Q: What surface does this nanobody cover on its target, the transcription elongation factor GreAB from Imperialibacter?

A: A patch of loops, short helical stretches and strands, mixing polar and hydrophobic side chains. All structures and binding changes here are computed, not measured.

Q: The target is MNPIITKADHNTIKSLIANLPDHLKTAEIRQLTNELNRARVVANDKIPEDVIRLNSYFEIEEINSKQQINFTVTLPNKANIAEKRVSILSPLGIALIGFRKGMTVQWTLPGGPKKLKILKVEQAIEEAKIQTL

The starting nanobody, numbered sequentially, is EVQLVESGGGLVQPGGSLRLSCTASGMISISNIMGWYRQAPGNQRELAATIASDGIINYADSVKGRFTISRDKNTVYLQMNSLKPEDTAVYYCHLYGYPRFLEYEDYWGQGTQVTVSS

Here is the predicted structure of the unmutated complex.
Amino acid sequence: MNPIITKADHNTIKSLIANLPDHLKTAEIRQLTNELNRARVVANDKIPEDVIRLNSYFEIEEINSKQQINFTVTLPNKANIAEKRVSILSPLGIALIGFRKGMTVQWTLPGGPKKLKILKVEQAIEEAKIQTL
Amino acid sequence: EVQLVESGGGLVQPGGSLRLSCTASGMISISNIMGWYRQAPGNQRELAATIASDGIINYADSVKGRFTISRDKNTVYLQMNSLKPEDTAVYYCHLYGYPRFLEYEDYWGQGTQVTVSS
């Protein structure tokens, strides 16, 4: 399953990964690199509204426990767990980026692999032709 | 909480060998990087070697060919051969991972002294 990623997000995430030292690149980071290389890259105004992208709010459900959690995925320097912002380079961010409402993704936790269903995606900022950070 | 327990340090003559071990316990992500850093007196802590849970290894240039890192699940080993006086340092076990699902974090052992002296 190939993620759908805007050109802007694709460039941003590749740059973030390139700035990591090699000895700190985890298996998830290497997996994200491979996913970006095969991603469906689209223009910013062509991405479906229900795809998780940078700054998307999302709600997910772990299929077996029915536990629901919600976060906004952000750049690493904006991450703050207390404010429900999780880094795009976190294991959860890596698992979800580019996937859309209704999809199930696999996420590995210390207690073993989990399947997460994406219940809701909301875009935090209206897409404009001007990209500001 | 994540705990790192190191062993294997000691005093050895130049040219000798030591094997360090470190076991990580607690709630540890399946995907992580374990390794060894070292700090000589008056210096900053520096990388010696790392091994990711998927087997990718990195060595500092100063130890290539003399040190071998390996792991078995959450236990990491550093085989140190052809030891030199400049290898004298406190060696710290390091875990880079996510014990909870949100962020990667650094975890450090208490350190084990390696002394190479003639």

Each candidate mutates the template, the best design so far. What about S to Q at position 31 with Y to I at 98?

A: Both original residues hydrogen-bond to target E28; Y98 also contacts target P91 and T108. The pair is predicted to destabilize the complex greatly. No reliable pose emerges, and neither mutation can be singled out.

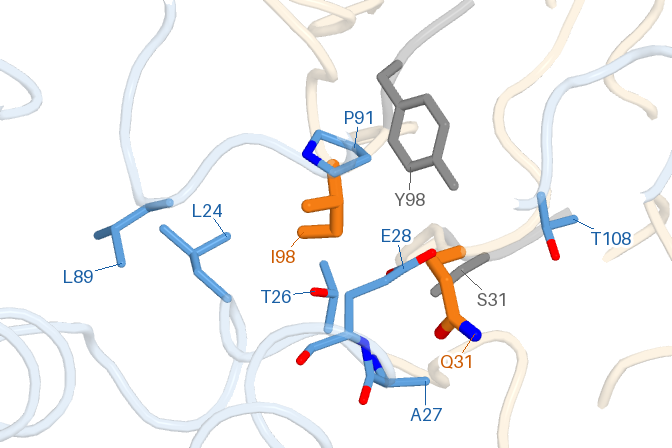
S to Q at 31 and Y to I at 98, overlaid on the earlier pose near target E28 and P91, with old side chains gray, new orange and target blue. These views use one predicted model apiece and draw its polar contacts as dashes; only those that persist from model to model count as bonds in the text.

Q: S to T at position 29, I to T at 30, Y to D at 96 and Y to T at 104?

A: On the target, S29 grazes P110, I30 meets T108, Y96 covers L24 and T26, and Y104 contacts T26, E28 and P91. Strong destabilization is predicted, with the pose uncertain. Losing two rings may be responsible.

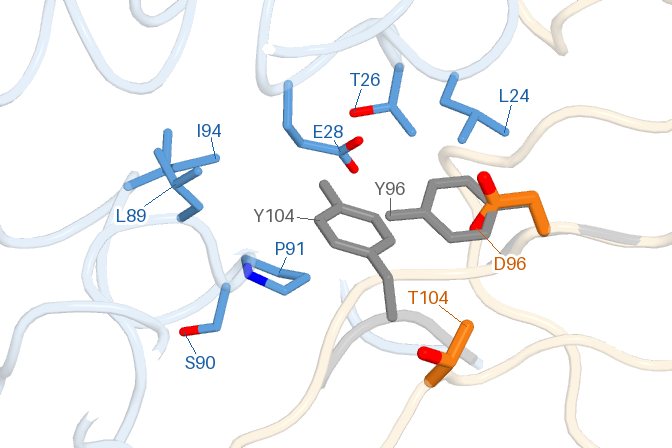
Y to D at 96 and Y to T at 104, overlaid on the earlier pose near target L24, T26 and P91.

Q: I to S at position 30, A to S at 52, N to H at 58 and Y to W at 104?

A: A52 skims target R30, N58 meets target H23, and Y104 hydrogen-bonds to target T26 and E28; I30 rests on target T108. This set is predicted to stabilize the complex and becomes the template. W104 packs against target T26, E28 and P91 and hydrogen-bonds to the L89 backbone, while H58 adds target D22. Broader ring contacts may help, but the credit is shared.

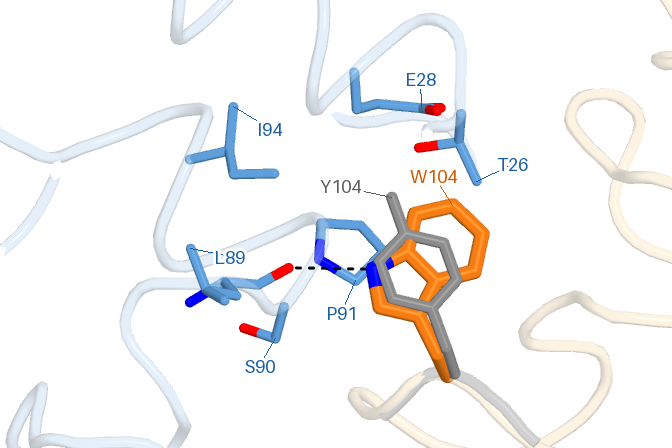
Y to W at 104, beside target T26, E28, L89 and P91.

Q: Y to M at position 96?

A: Y96 lies against target L24 and T26. The mutation is predicted to destabilize the complex severely. No dependable pose remains; a flexible chain probably cannot replace the flat ring.

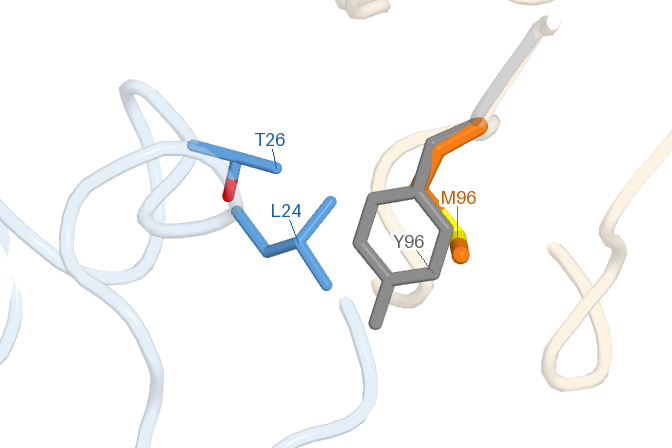
Y to M at 96, overlaid on the earlier pose near target L24 and T26.

Q: Y to M at position 98?

A: Y98 packs against target P91 and T108, hydrogen-bonding to E28 and the T108 backbone. Methionine is predicted to destabilize the complex. It keeps only P91, and binder M27 loses target P110, perhaps because the ring supports nearby packing.

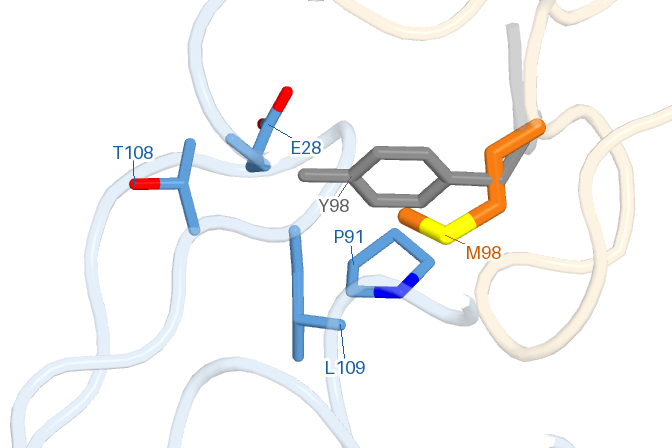
Y to M at 98, beside target E28, P91 and T108.

Q: P to G at position 99?

A: This CDR3 proline only brushes target P110. Predicted stability rises, giving a new template. Glycine touches just as lightly, and binder Y98 loses its bond to target E28, so contacts offer no explanation. The loop may settle more easily.

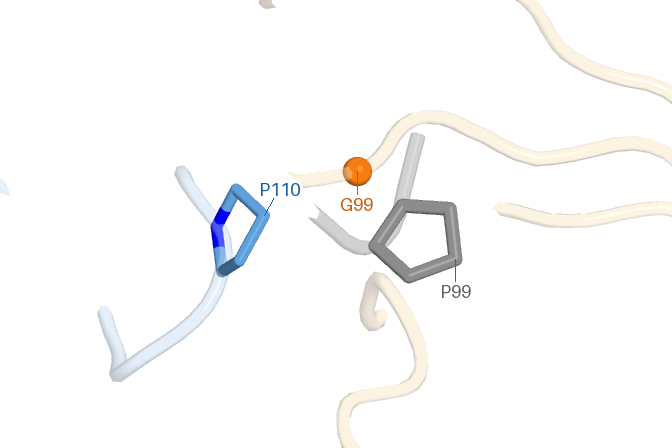
P to G at 99, beside target P110.

Q: I to F at position 28?

A: I28, in CDR1, has no lasting target contact. The mutation is predicted to stabilize the complex and is kept. F28 merely grazes target P110, which hardly explains the gain.

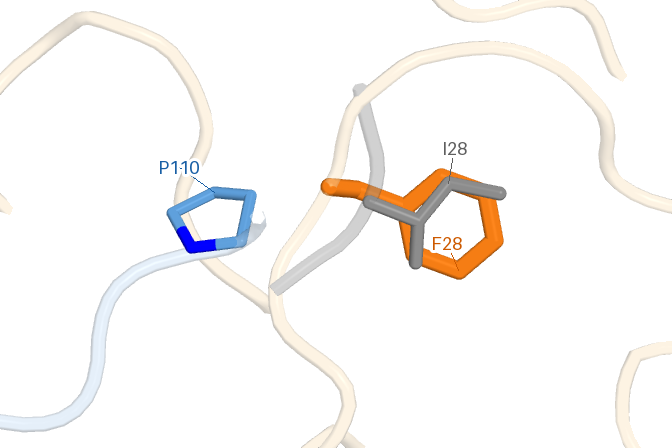
I to F at 28, beside target P110.

Q: R to N at position 100 with E to Q at 103?

A: R100 makes no consistent contact; E103 meets target I81 and hydrogen-bonds to the S87 backbone. Stabilization is predicted, and both join the template. Q103 retains only I81, but binder F101 gains target I69 and L92, including a backbone hydrogen bond to L92. Removing both charges may reseat the loop.

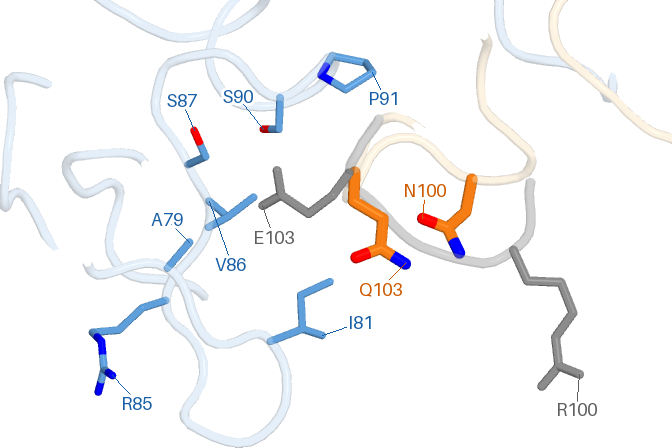
R to N at 100 and E to Q at 103, near target I81 and S87.

Q: L to G at position 102?

A: L102 nestles against target F71 and I81. Glycine is predicted to destabilize the complex sharply. Binder F101 shifts onto those residues, giving up target I69, L109 and the L92 bond. Leucine apparently fills a hydrophobic space and keeps its neighbor in place.

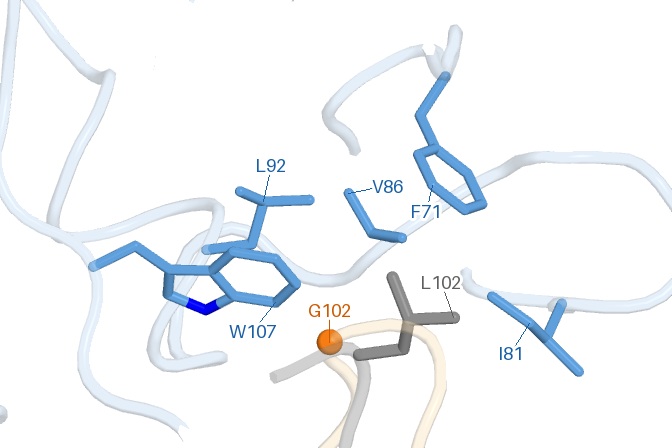
L to G at 102, beside target F71 and I81.

Q: S to N at position 30, H to R at 58, Y to D at 98 and Q to L at 103?

A: On the target, S30 brushes T108, H58 covers D22 and H23, Y98 contacts P91, T108 and again E28, and Q103 meets I81. A large destabilization is predicted, without a trustworthy pose. Aspartate near target E28 could be repelled, though nothing isolates it.

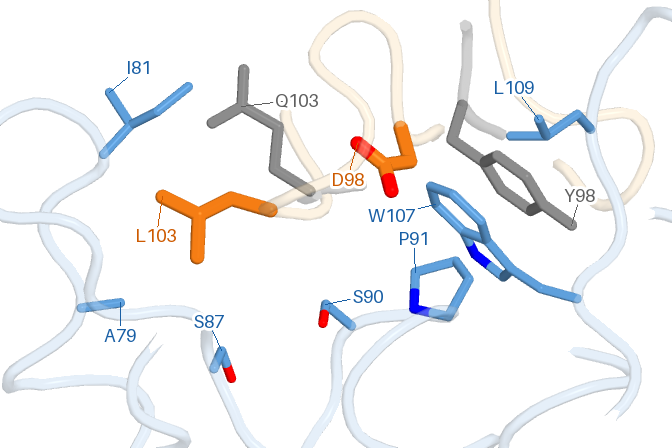
Y to D at 98 and Q to L at 103, near target I81 and P91.

Q: I to P at position 33?

A: I33 rests on target L24 and T26. Predicted stability falls steeply. Proline keeps only T26, binder S31 loses target E28, and binder L47 and H58 lose target H23. This spread suggests a distorted backbone.

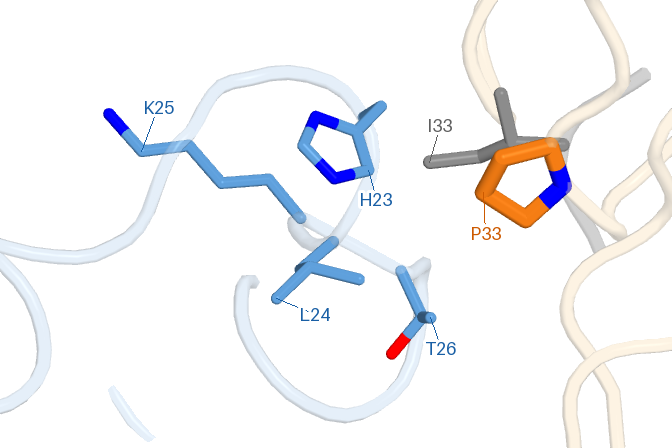
I to P at 33, beside target H23, L24 and T26.

Q: S to T at position 30?

A: S30 lightly touches target T108. Predicted stability is essentially unchanged, so serine stays. Threonine's contact is equally faint, suggesting its methyl adds little.

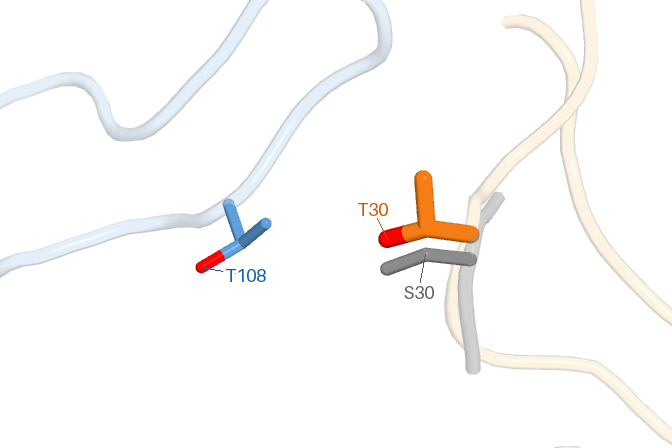
S to T at 30, beside target T108.

Q: I to Y at position 33, I to W at 56, F to Y at 101 and Q to D at 103?

A: On the target, I33 meets L24 and T26, I56 skims R30, F101 sits among I69, P91, L92 and L109, and Q103 touches I81. Together they are predicted to destabilize the complex greatly. The pose is unresolved; crowding or polar groups in hydrophobic surroundings could contribute.

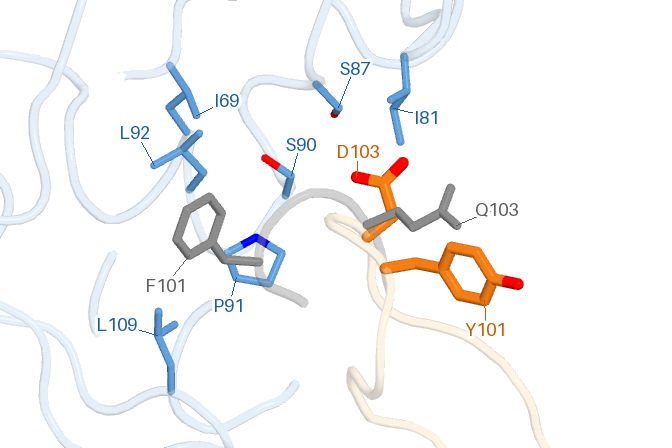
F to Y at 101 and Q to D at 103, overlaid on the earlier pose near target I69, I81 and L92.

Q: M to L at position 27 with Y to L at 98?

A: M27 leans on target P110, and Y98 bridges target E28, P91 and T108. The prediction is strong destabilization. L27 loses contact, L98 keeps only P91, and binder F101 releases target L92. Either mutation could be loosening the fit.

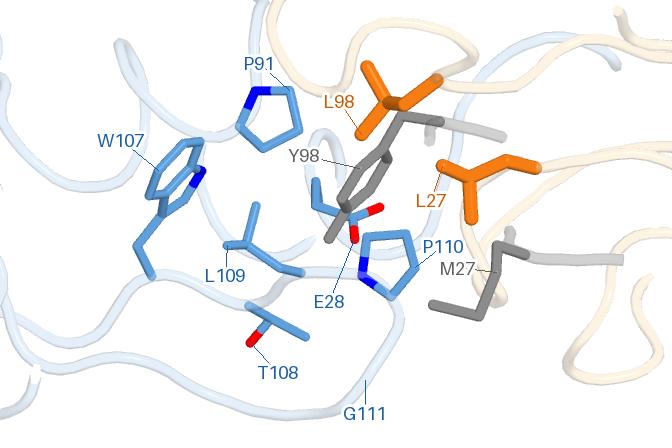
M to L at 27 and Y to L at 98, near target P91 and P110.

Q: Y to H at position 98?

A: Y98 has its P91 packing and hydrogen bonds to target E28 and T108. Histidine leaves predicted stability about level, and the template stands. Like methionine, it keeps only P91, yet fares better, so a flat ring may matter more than those bonds.

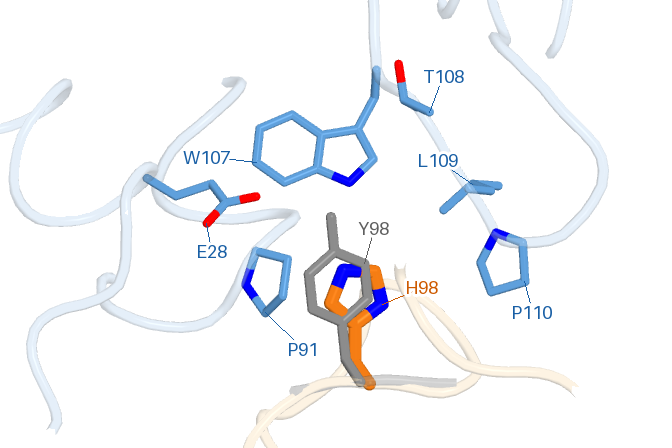
Y to H at 98, beside target E28, P91 and T108.

Q: S to Y at position 29, D to W at 54, L to V at 102 and W to Q at 104?

A: On the target, S29 grazes P110, D54 forms a salt bridge with R30, L102 meets F71 and I81, and W104 contacts T26, E28, L89 and P91. These are predicted to destabilize the complex heavily. No convincing pose appears, plausibly because a charge pair and hydrophobic bulk vanish together.

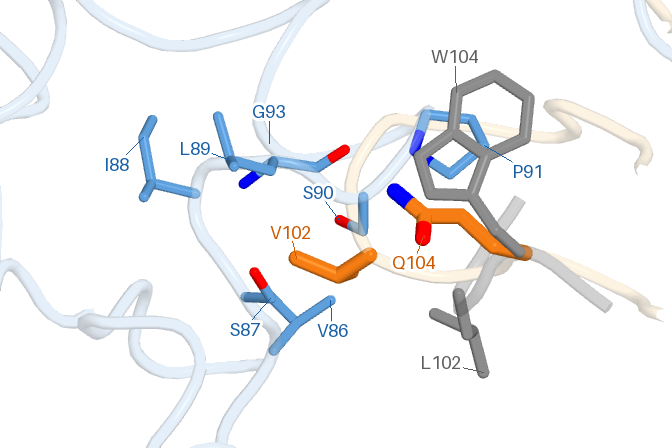
L to V at 102 and W to Q at 104, overlaid on the earlier pose near target L89 and P91.

Q: H to V at position 58 with Y to F at 96?

A: H58 covers target D22 and H23; Y96 covers target L24 and T26. Little change in stability is predicted, so neither is adopted. Both replacements keep those contacts, suggesting that position 96 needs its ring more than its hydroxyl.

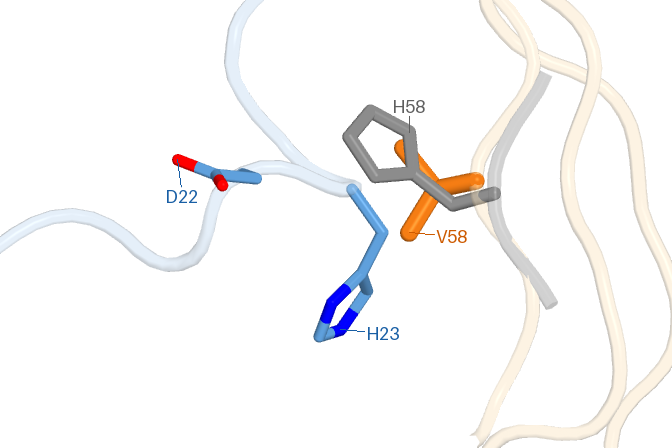
H to V at 58, beside target D22 and H23.

Q: Which design is best overall?

A: The template carrying F28, S30, S52, H58, G99, N100, Q103 and W104. It is predicted to form a far more stable complex than the start, with a confidently modelled interface.

Its sequence is EVQLVESGGGLVQPGGSLRLSCTASGMFSSSNIMGWYRQAPGNQRELAATISSDGIIHYADSVKGRFTISRDKNTVYLQMNSLKPEDTAVYYCHLYGYGNFLQWEDYWGQGTQVTVSS

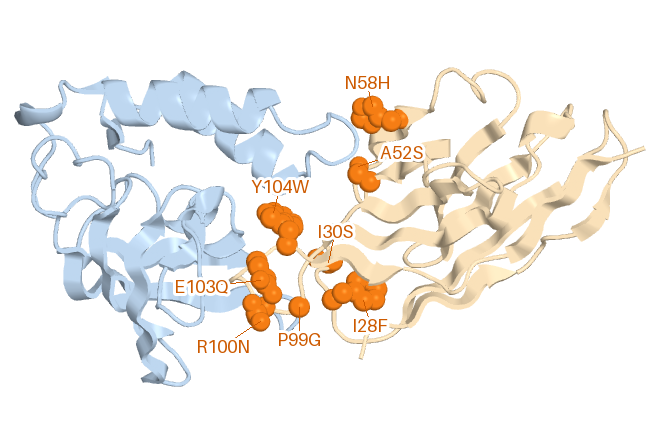
The final complex, target pale blue and binder pale orange, with mutated side chains as orange spheres.

Q: What does this target want from a binder?

A: The predictions favor a hydrophobic CDR3: F101 against target I69, L92 and L109, L102 against target F71 and I81, and rings at 98 and 104 on target P91. Target L24 and T26 suit binder I33 and an aromatic at 96. Binder S31 and D54 supply polar partners for target E28 and R30, though neither is tested alone.

They also favor a flexible 99 and the neutral pair at 100 and 103, while 30 and 58 tolerate some variation. They disfavor replacing the rings at 96 or 98 with aliphatic chains, proline at 33 and glycine at 102.